The starting design was a 63-residue minibinder modelled against a GlcG/HbpS family heme-binding protein from Klebsiella. Every structure and binding outcome here came from computation rather than experiment.

Target: SEARPGGRAVAVGGPGGELSAWGAHARCPPLPRQLAQRKAWSALRFRRPTATLAQEVSSGTLQLAVFNDPQLLAMPGGEPVIVDGLAIGGVGISGLPPELDAGLAARFVQRLT

Starting binder: MDLPEKLKKYENLSAVVYFAGNVFVLSSDDEDFEIPPEGKGSFSEKDFKKAVKIFLDLVEELQ

Predicted starting complex, target first:
């Protein structure tokens, strides 16, 4: 088939909407998609930006290994979606310099809420 | 869904959105990927379209 001109958007449905099913696949998504997913997931799980997690790891006040979750990632570009004090999601961006990834993630969340 | 040609200038700019029980994957890379059966189901089409619009608007602002 012909090459597509731009890109793709895909919705992954089902209860919870988690990407745990990606981990069960024999074929991994491209690295930037993997990183974006892990940033979104990490921001959601920790209820704070992954840039903040990165600072905590760098300073030694956080060690991700103790959580026994190989999907966690302390790399800028993830932002939690917090509504009325509840973490209902997260956004992860990958493919730009770290500062731009982080800024885009924050702006994305602001537009969602 | 297919995304506009303007995204081609990005080698692989990706966003993953967890929102209200849905997961959306948006990427300038047009390569397909499989969704396993347990990840296939209903999703909020309204929220999906909103996420796509936000992504495209933000990319436009990058220049």

The binder's first strand paired with target Gly90, Gly92 and Ser94, while its N-terminus and second strand lay along the target's N-terminal stretch. Its second helix covered target Leu104, Phe108 and Leu112. This design was the current lead until a variant beat it.

Incorporating Leu7 to Ala and Leu13 to Gln was predicted to reduce affinity sharply. Binder Leu7 had rested against target Gly6, and Leu13 against target Leu96, but the variant could not be placed reliably. Lost hydrophobic contact may explain this, though neither edit was isolated.

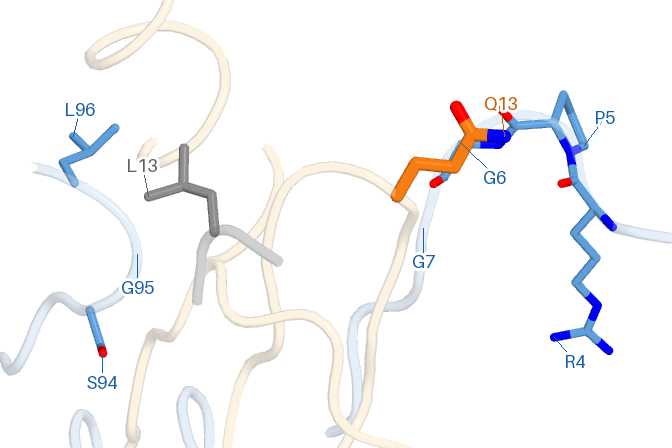
Leu13 to Gln, overlaid on the earlier pose near target Gly95 and Leu96, with the old side chain gray, the new one orange and target residues blue. Only one of the repeated predictions is pictured each time, with dashes for its possible hydrogen bonds; a bond that most other predictions lack is treated as absent in the text.

The variant with Val16 to Gly and Phe33 to Leu was impaired in modelled binding. Glycine kept the backbone hydrogen bond to target Gly92 but had no side chain to meet Ala36, Gln37 and Ala40. Leucine lost the ring's contacts with target Val10 and Arg33, so both edits probably left surface uncovered.

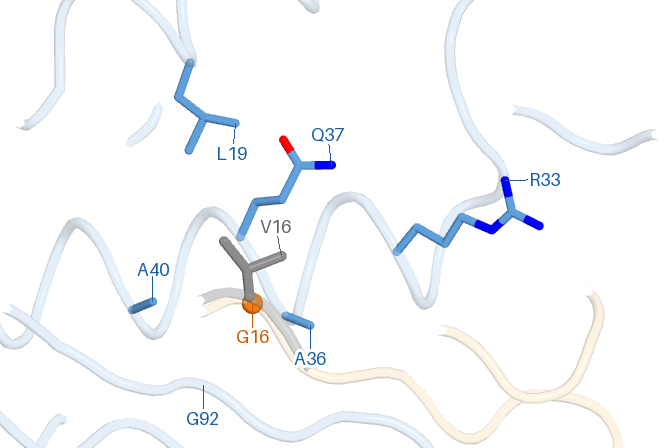
Val16 to Gly beside target Ala36, Gln37, Ala40 and Gly92.

With Ser27 to Gln and Asp57 to Glu in place, predicted binding was about the same. The glutamine hydrogen-bonded to target Arg33, and the longer acid formed a salt bridge with target Arg111. Binder Asp29 and Glu31 lost their own bonds to that Arg33, perhaps cancelling the gains. Neither edit was kept.

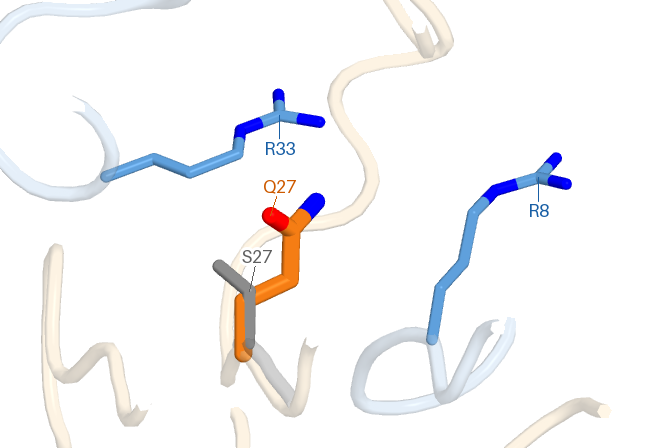
Ser27 to Gln beside target Arg8 and Arg33.

For Glu5 to Ala with Leu13 to Lys, computed binding suffered badly, and no dependable complex emerged. Binder Glu5 had only grazed the target, so the likelier cause was a charge replacing the leucine next to target Leu96.

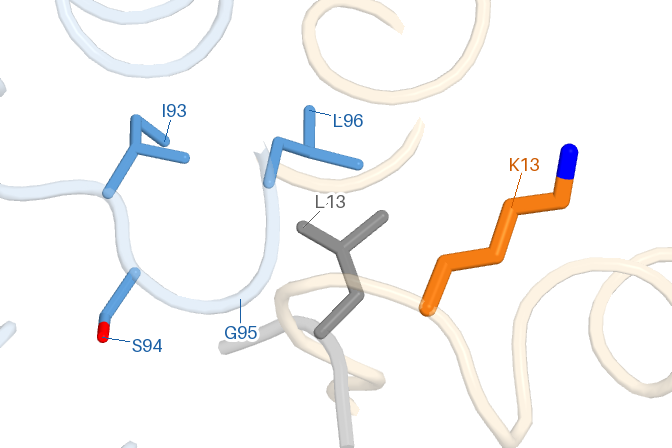
Leu13 to Lys, overlaid on the earlier pose near target Ile93 through Leu96.

Carrying Val16 to Ile, Phe24 to Asp and Phe43 to Leu, the binder was expected to attach far less firmly. Its placement became uncertain. Both phenylalanines had contacted target Ala11, and removing them may have mattered, as may extra bulk at binder position 16.

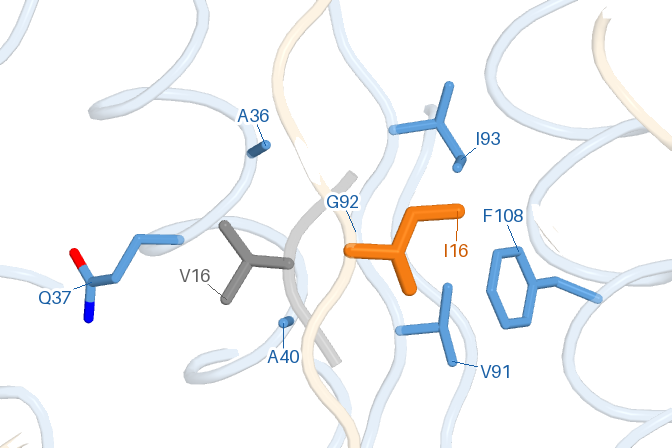
Val16 to Ile, overlaid on the earlier pose near target Ala36, Gln37 and Ala40.

Introducing Glu34 to Ile and Glu38 to Thr greatly reduced predicted affinity. The glutamates had only brushed the target, and neither replacement engaged it. The binder shifted, breaking backbone bonds from its Met1 and Leu3 to target Ala9 and Gly7, but the local contacts did not explain why.

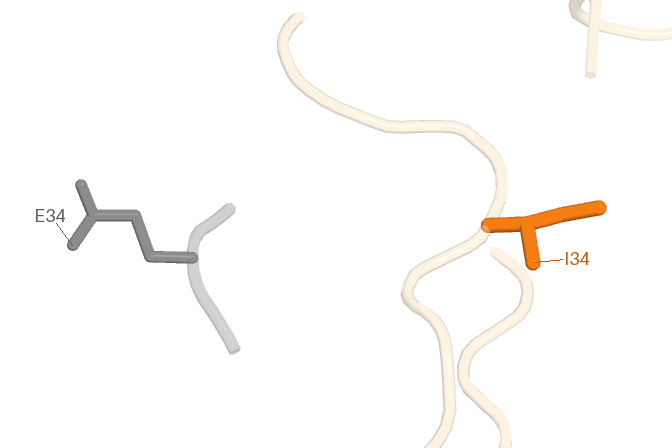
Glu34 to Ile, with the old binder overlaid on the new pose and no target residue near enough to draw.

The Leu26 to Met and Ile35 to Val variant was essentially unchanged in modelled binding, and was set aside. Methionine reached target Phe108, whereas the shorter valine lost target Val12 and most of its contact with Val10, plausibly an even trade.

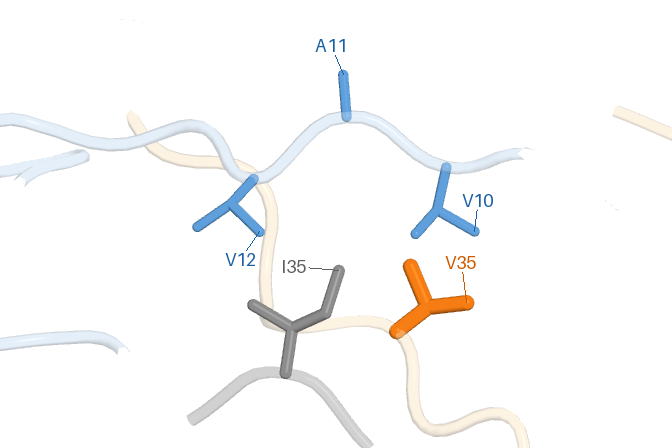
Ile35 to Val beside target Val10, Ala11 and Val12.

With Glu34 to Arg and Phe43 to Met in place, the design was predicted to bind much worse. In a shifted pose, the new arginine sat near target Arg4 and Arg8, suggesting charge repulsion. Methionine also failed to keep the ring's contact with target Ala11.

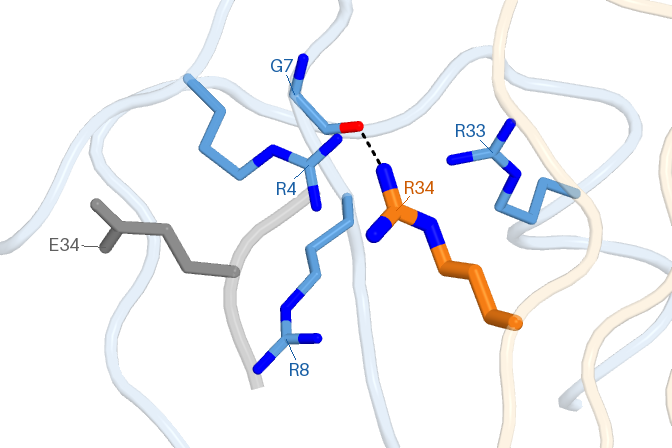
Glu34 to Arg near target Arg4, Arg8 and Arg33, with the old binder overlaid on the new pose.

For Glu31 to Phe with Asp32 to Glu, computed binding improved, and this variant became the current lead. Binder position 31 lost its backbone hydrogen bond to target Arg33, and position 32 its salt bridge to target Arg8. The pose moved, bringing binder Leu26 against target Phe108 and binder Phe33 against target Ala9. Since neither new side chain made substantial contact, the benefit was probably indirect. The binder's Met1 and Leu3 backbone bonds broke here too, so they appeared dispensable.

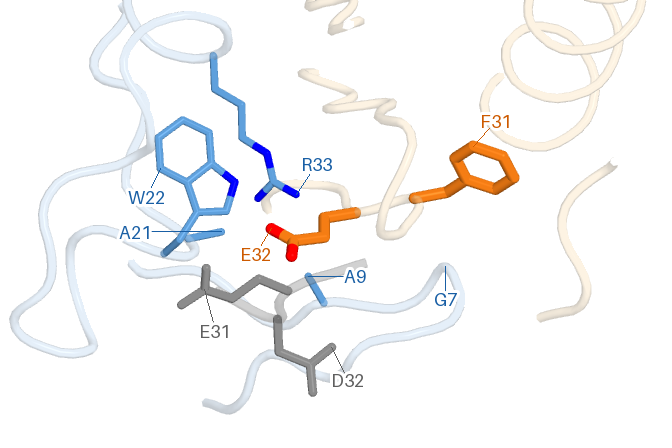
Glu31 to Phe and Asp32 to Glu near target Ala9, Trp22 and Arg33, with the old binder overlaid on the new pose.

Carrying Pro36 to Ile, Val52 to Glu and Asp57 to Glu, that lead was expected to hold much less firmly. Binder Glu57 again paired with target Arg111, but the pose shifted and binder Ala20 lost its backbone bond to target Ile88. Because Glu57 had been tolerated earlier, the other edits, which made little or no target contact, may have disturbed the binder's fold.

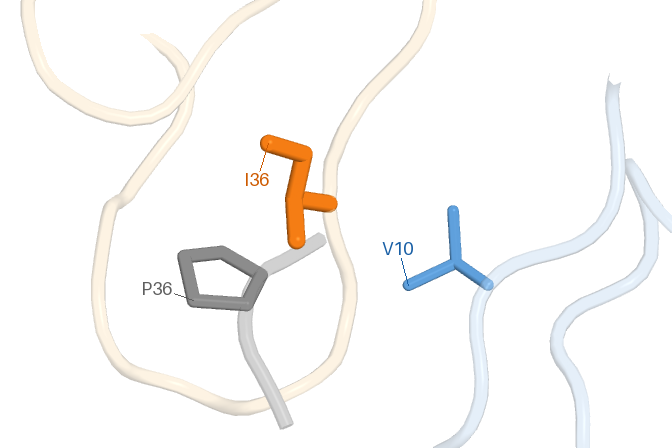
Pro36 to Ile near target Val10.

Incorporating Phe19 to Leu, Phe33 to Ala and Glu34 to Ile boosted predicted affinity, and all three joined the current lead. Leucine kept the contact with target Ile88 but gave up Val81 and Leu112. Alanine lost the contact with target Ala9, isoleucine stayed off the interface, and binder Val25 gained contact with target Arg33. Smaller side chains may have let the strands settle, though the contacts gave no clear explanation.

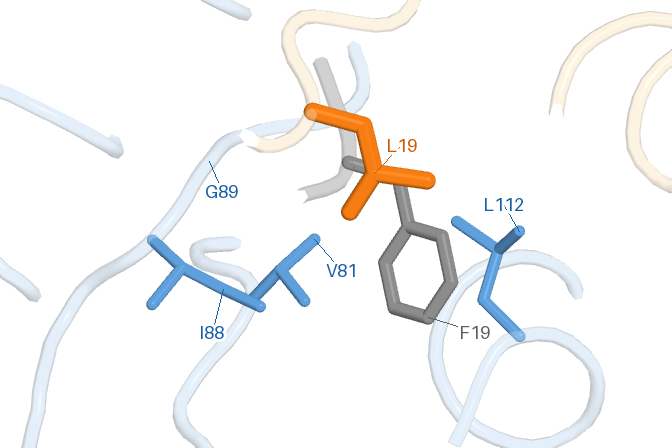
Phe19 to Leu beside target Val81, Ile88 and Leu112.

The variant combining Asn12 to Ser, Leu13 to Ile and Val17 to Tyr was severely impaired in modelled binding. Serine gained a hydrogen bond to the backbone of target Gly95, but isoleucine lost target Leu104, and tyrosine traded target Phe108 for Leu112. The bulky ring may have displaced the strand, since the pose moved and binder Tyr18 let go of target Gln37.

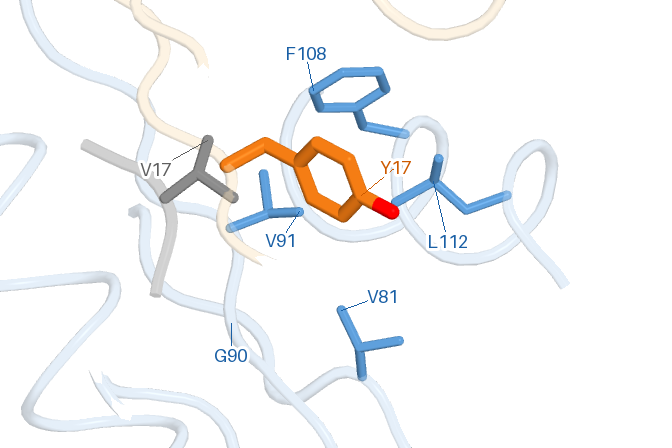
Val17 to Tyr beside target Val91, Phe108 and Leu112.

With Asp29 to Gln, Phe55 to Lys and Leu58 to Ser in place, predicted binding was far worse, with no trustworthy placement. The aspartate had formed a salt bridge with target Arg33, and both helix residues had covered target Phe108, with the leucine also reaching Leu104, Arg107 and Arg111. Polar replacements probably suited that largely nonpolar patch poorly.

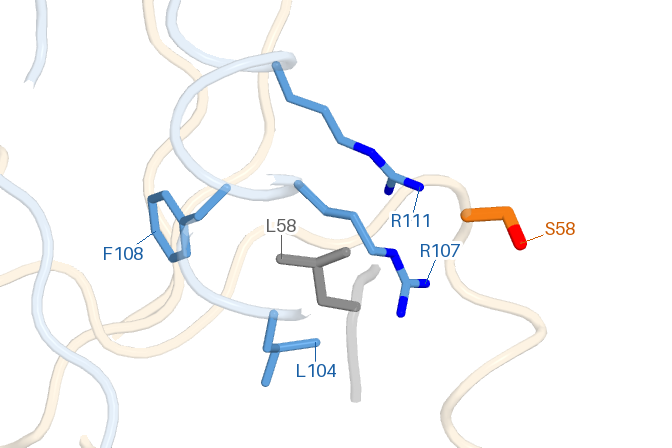
Leu58 to Ser, overlaid on the earlier pose near target Leu104, Arg107, Phe108 and Arg111.

For Val23 to Met, Phe31 to Leu and Ala51 to Val, computed binding suffered heavily. The first two replacements only skimmed the target. Valine still met target Phe108, where its extra bulk may have forced the accompanying shift in pose. Binder Leu13 and Tyr18 lost target Leu104 and Leu44, respectively.

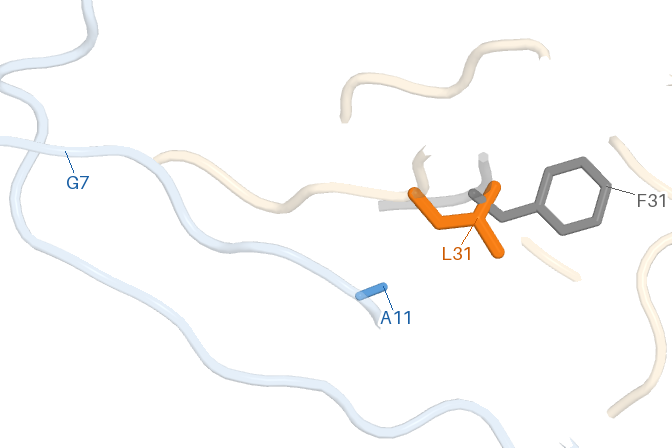
Phe31 to Leu near target Gly7 and Ala11.

Carrying Leu13 to Ile, Ser14 to Glu and Asp30 to Gln, the binder was expected to attach less firmly. The glutamate gained a salt bridge to target Arg33, but binder Ser27 lost its hydrogen bond there, and the glutamine remained peripheral. Isoleucine again missed target Leu104, suggesting that leucine's shape mattered as well as its hydrophobicity.

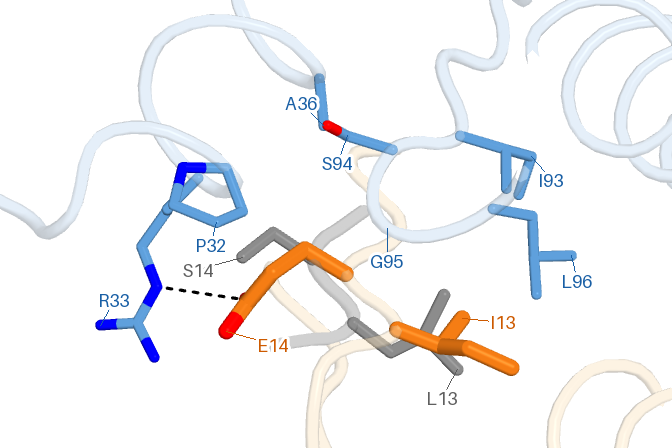
Ser14 to Glu and Leu13 to Ile beside target Pro32, Arg33, Ser94 and Leu96.

Introducing Ala33 to Tyr and Ile34 to Trp reduced predicted affinity. Tyrosine made only glancing contact, while tryptophan newly reached target Ala11, Trp22 and Gln37. Binder Leu13 lost target Leu104, so the added contact may have cost a better fit elsewhere.

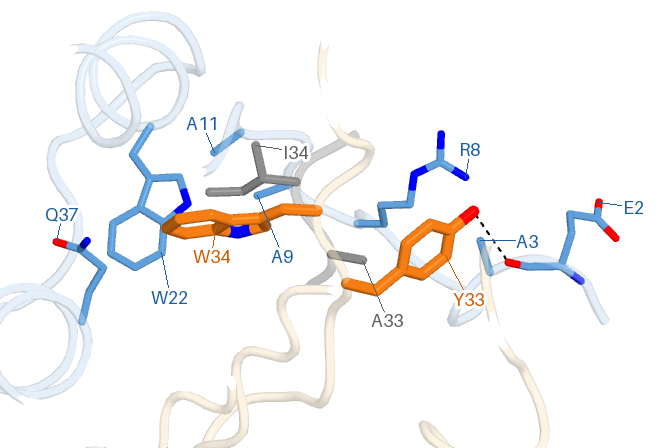
Ala33 to Tyr and Ile34 to Trp near target Ala9, Ala11, Trp22 and Gln37.

The best design overall carried Phe19 to Leu, Glu31 to Phe, Asp32 to Glu, Phe33 to Ala and Glu34 to Ile. Its interface was confidently modelled, and its predicted binding far exceeded the starting design's.

Final binder: MDLPEKLKKYENLSAVVYLAGNVFVLSSDDFEAIIPPEGKGSFSEKDFKKAVKIFLDLVEELQ

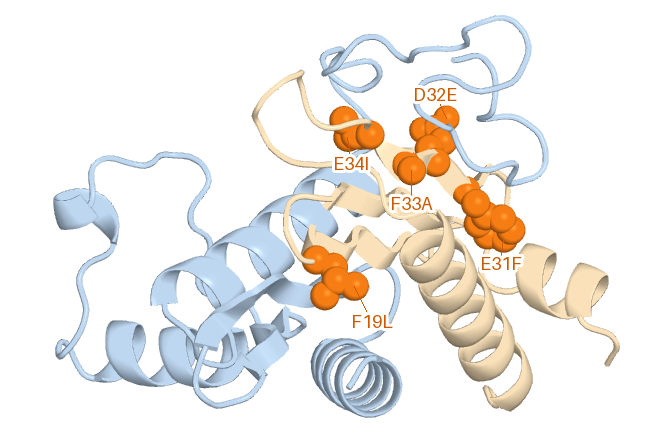
The final complex, with the target pale blue, the binder pale orange and side chains that differ from the start as orange spheres.

Overall, the predictions favored a binder strand paired with the target backbone from Ile88 to Ser94. In and beside that strand, they favored Leu13 spanning target Leu96 and Leu104, compact valines at 16 and 17, and Tyr18 hydrogen-bonding to target Gln37. On the binder's helix, they favored small Ala51 and hydrophobic Ile54, Phe55 and Leu58 around target Phe108. Polar partners completed the interface, with binder Glu61 meeting target Arg107 and Arg111, and binder Ser27 and Asp29 meeting target Arg33.

Because edits always came in groups, lessons about single positions remained inferences. The predictions disfavored polar residues at binder positions 13, 55 and 58, glycine at 16, added bulk at 17 and 51, and positive charge at 34. Extra salt bridges or aromatic contacts brought no predicted gain when they came with a poorer fit along the first strand and its flanking loops.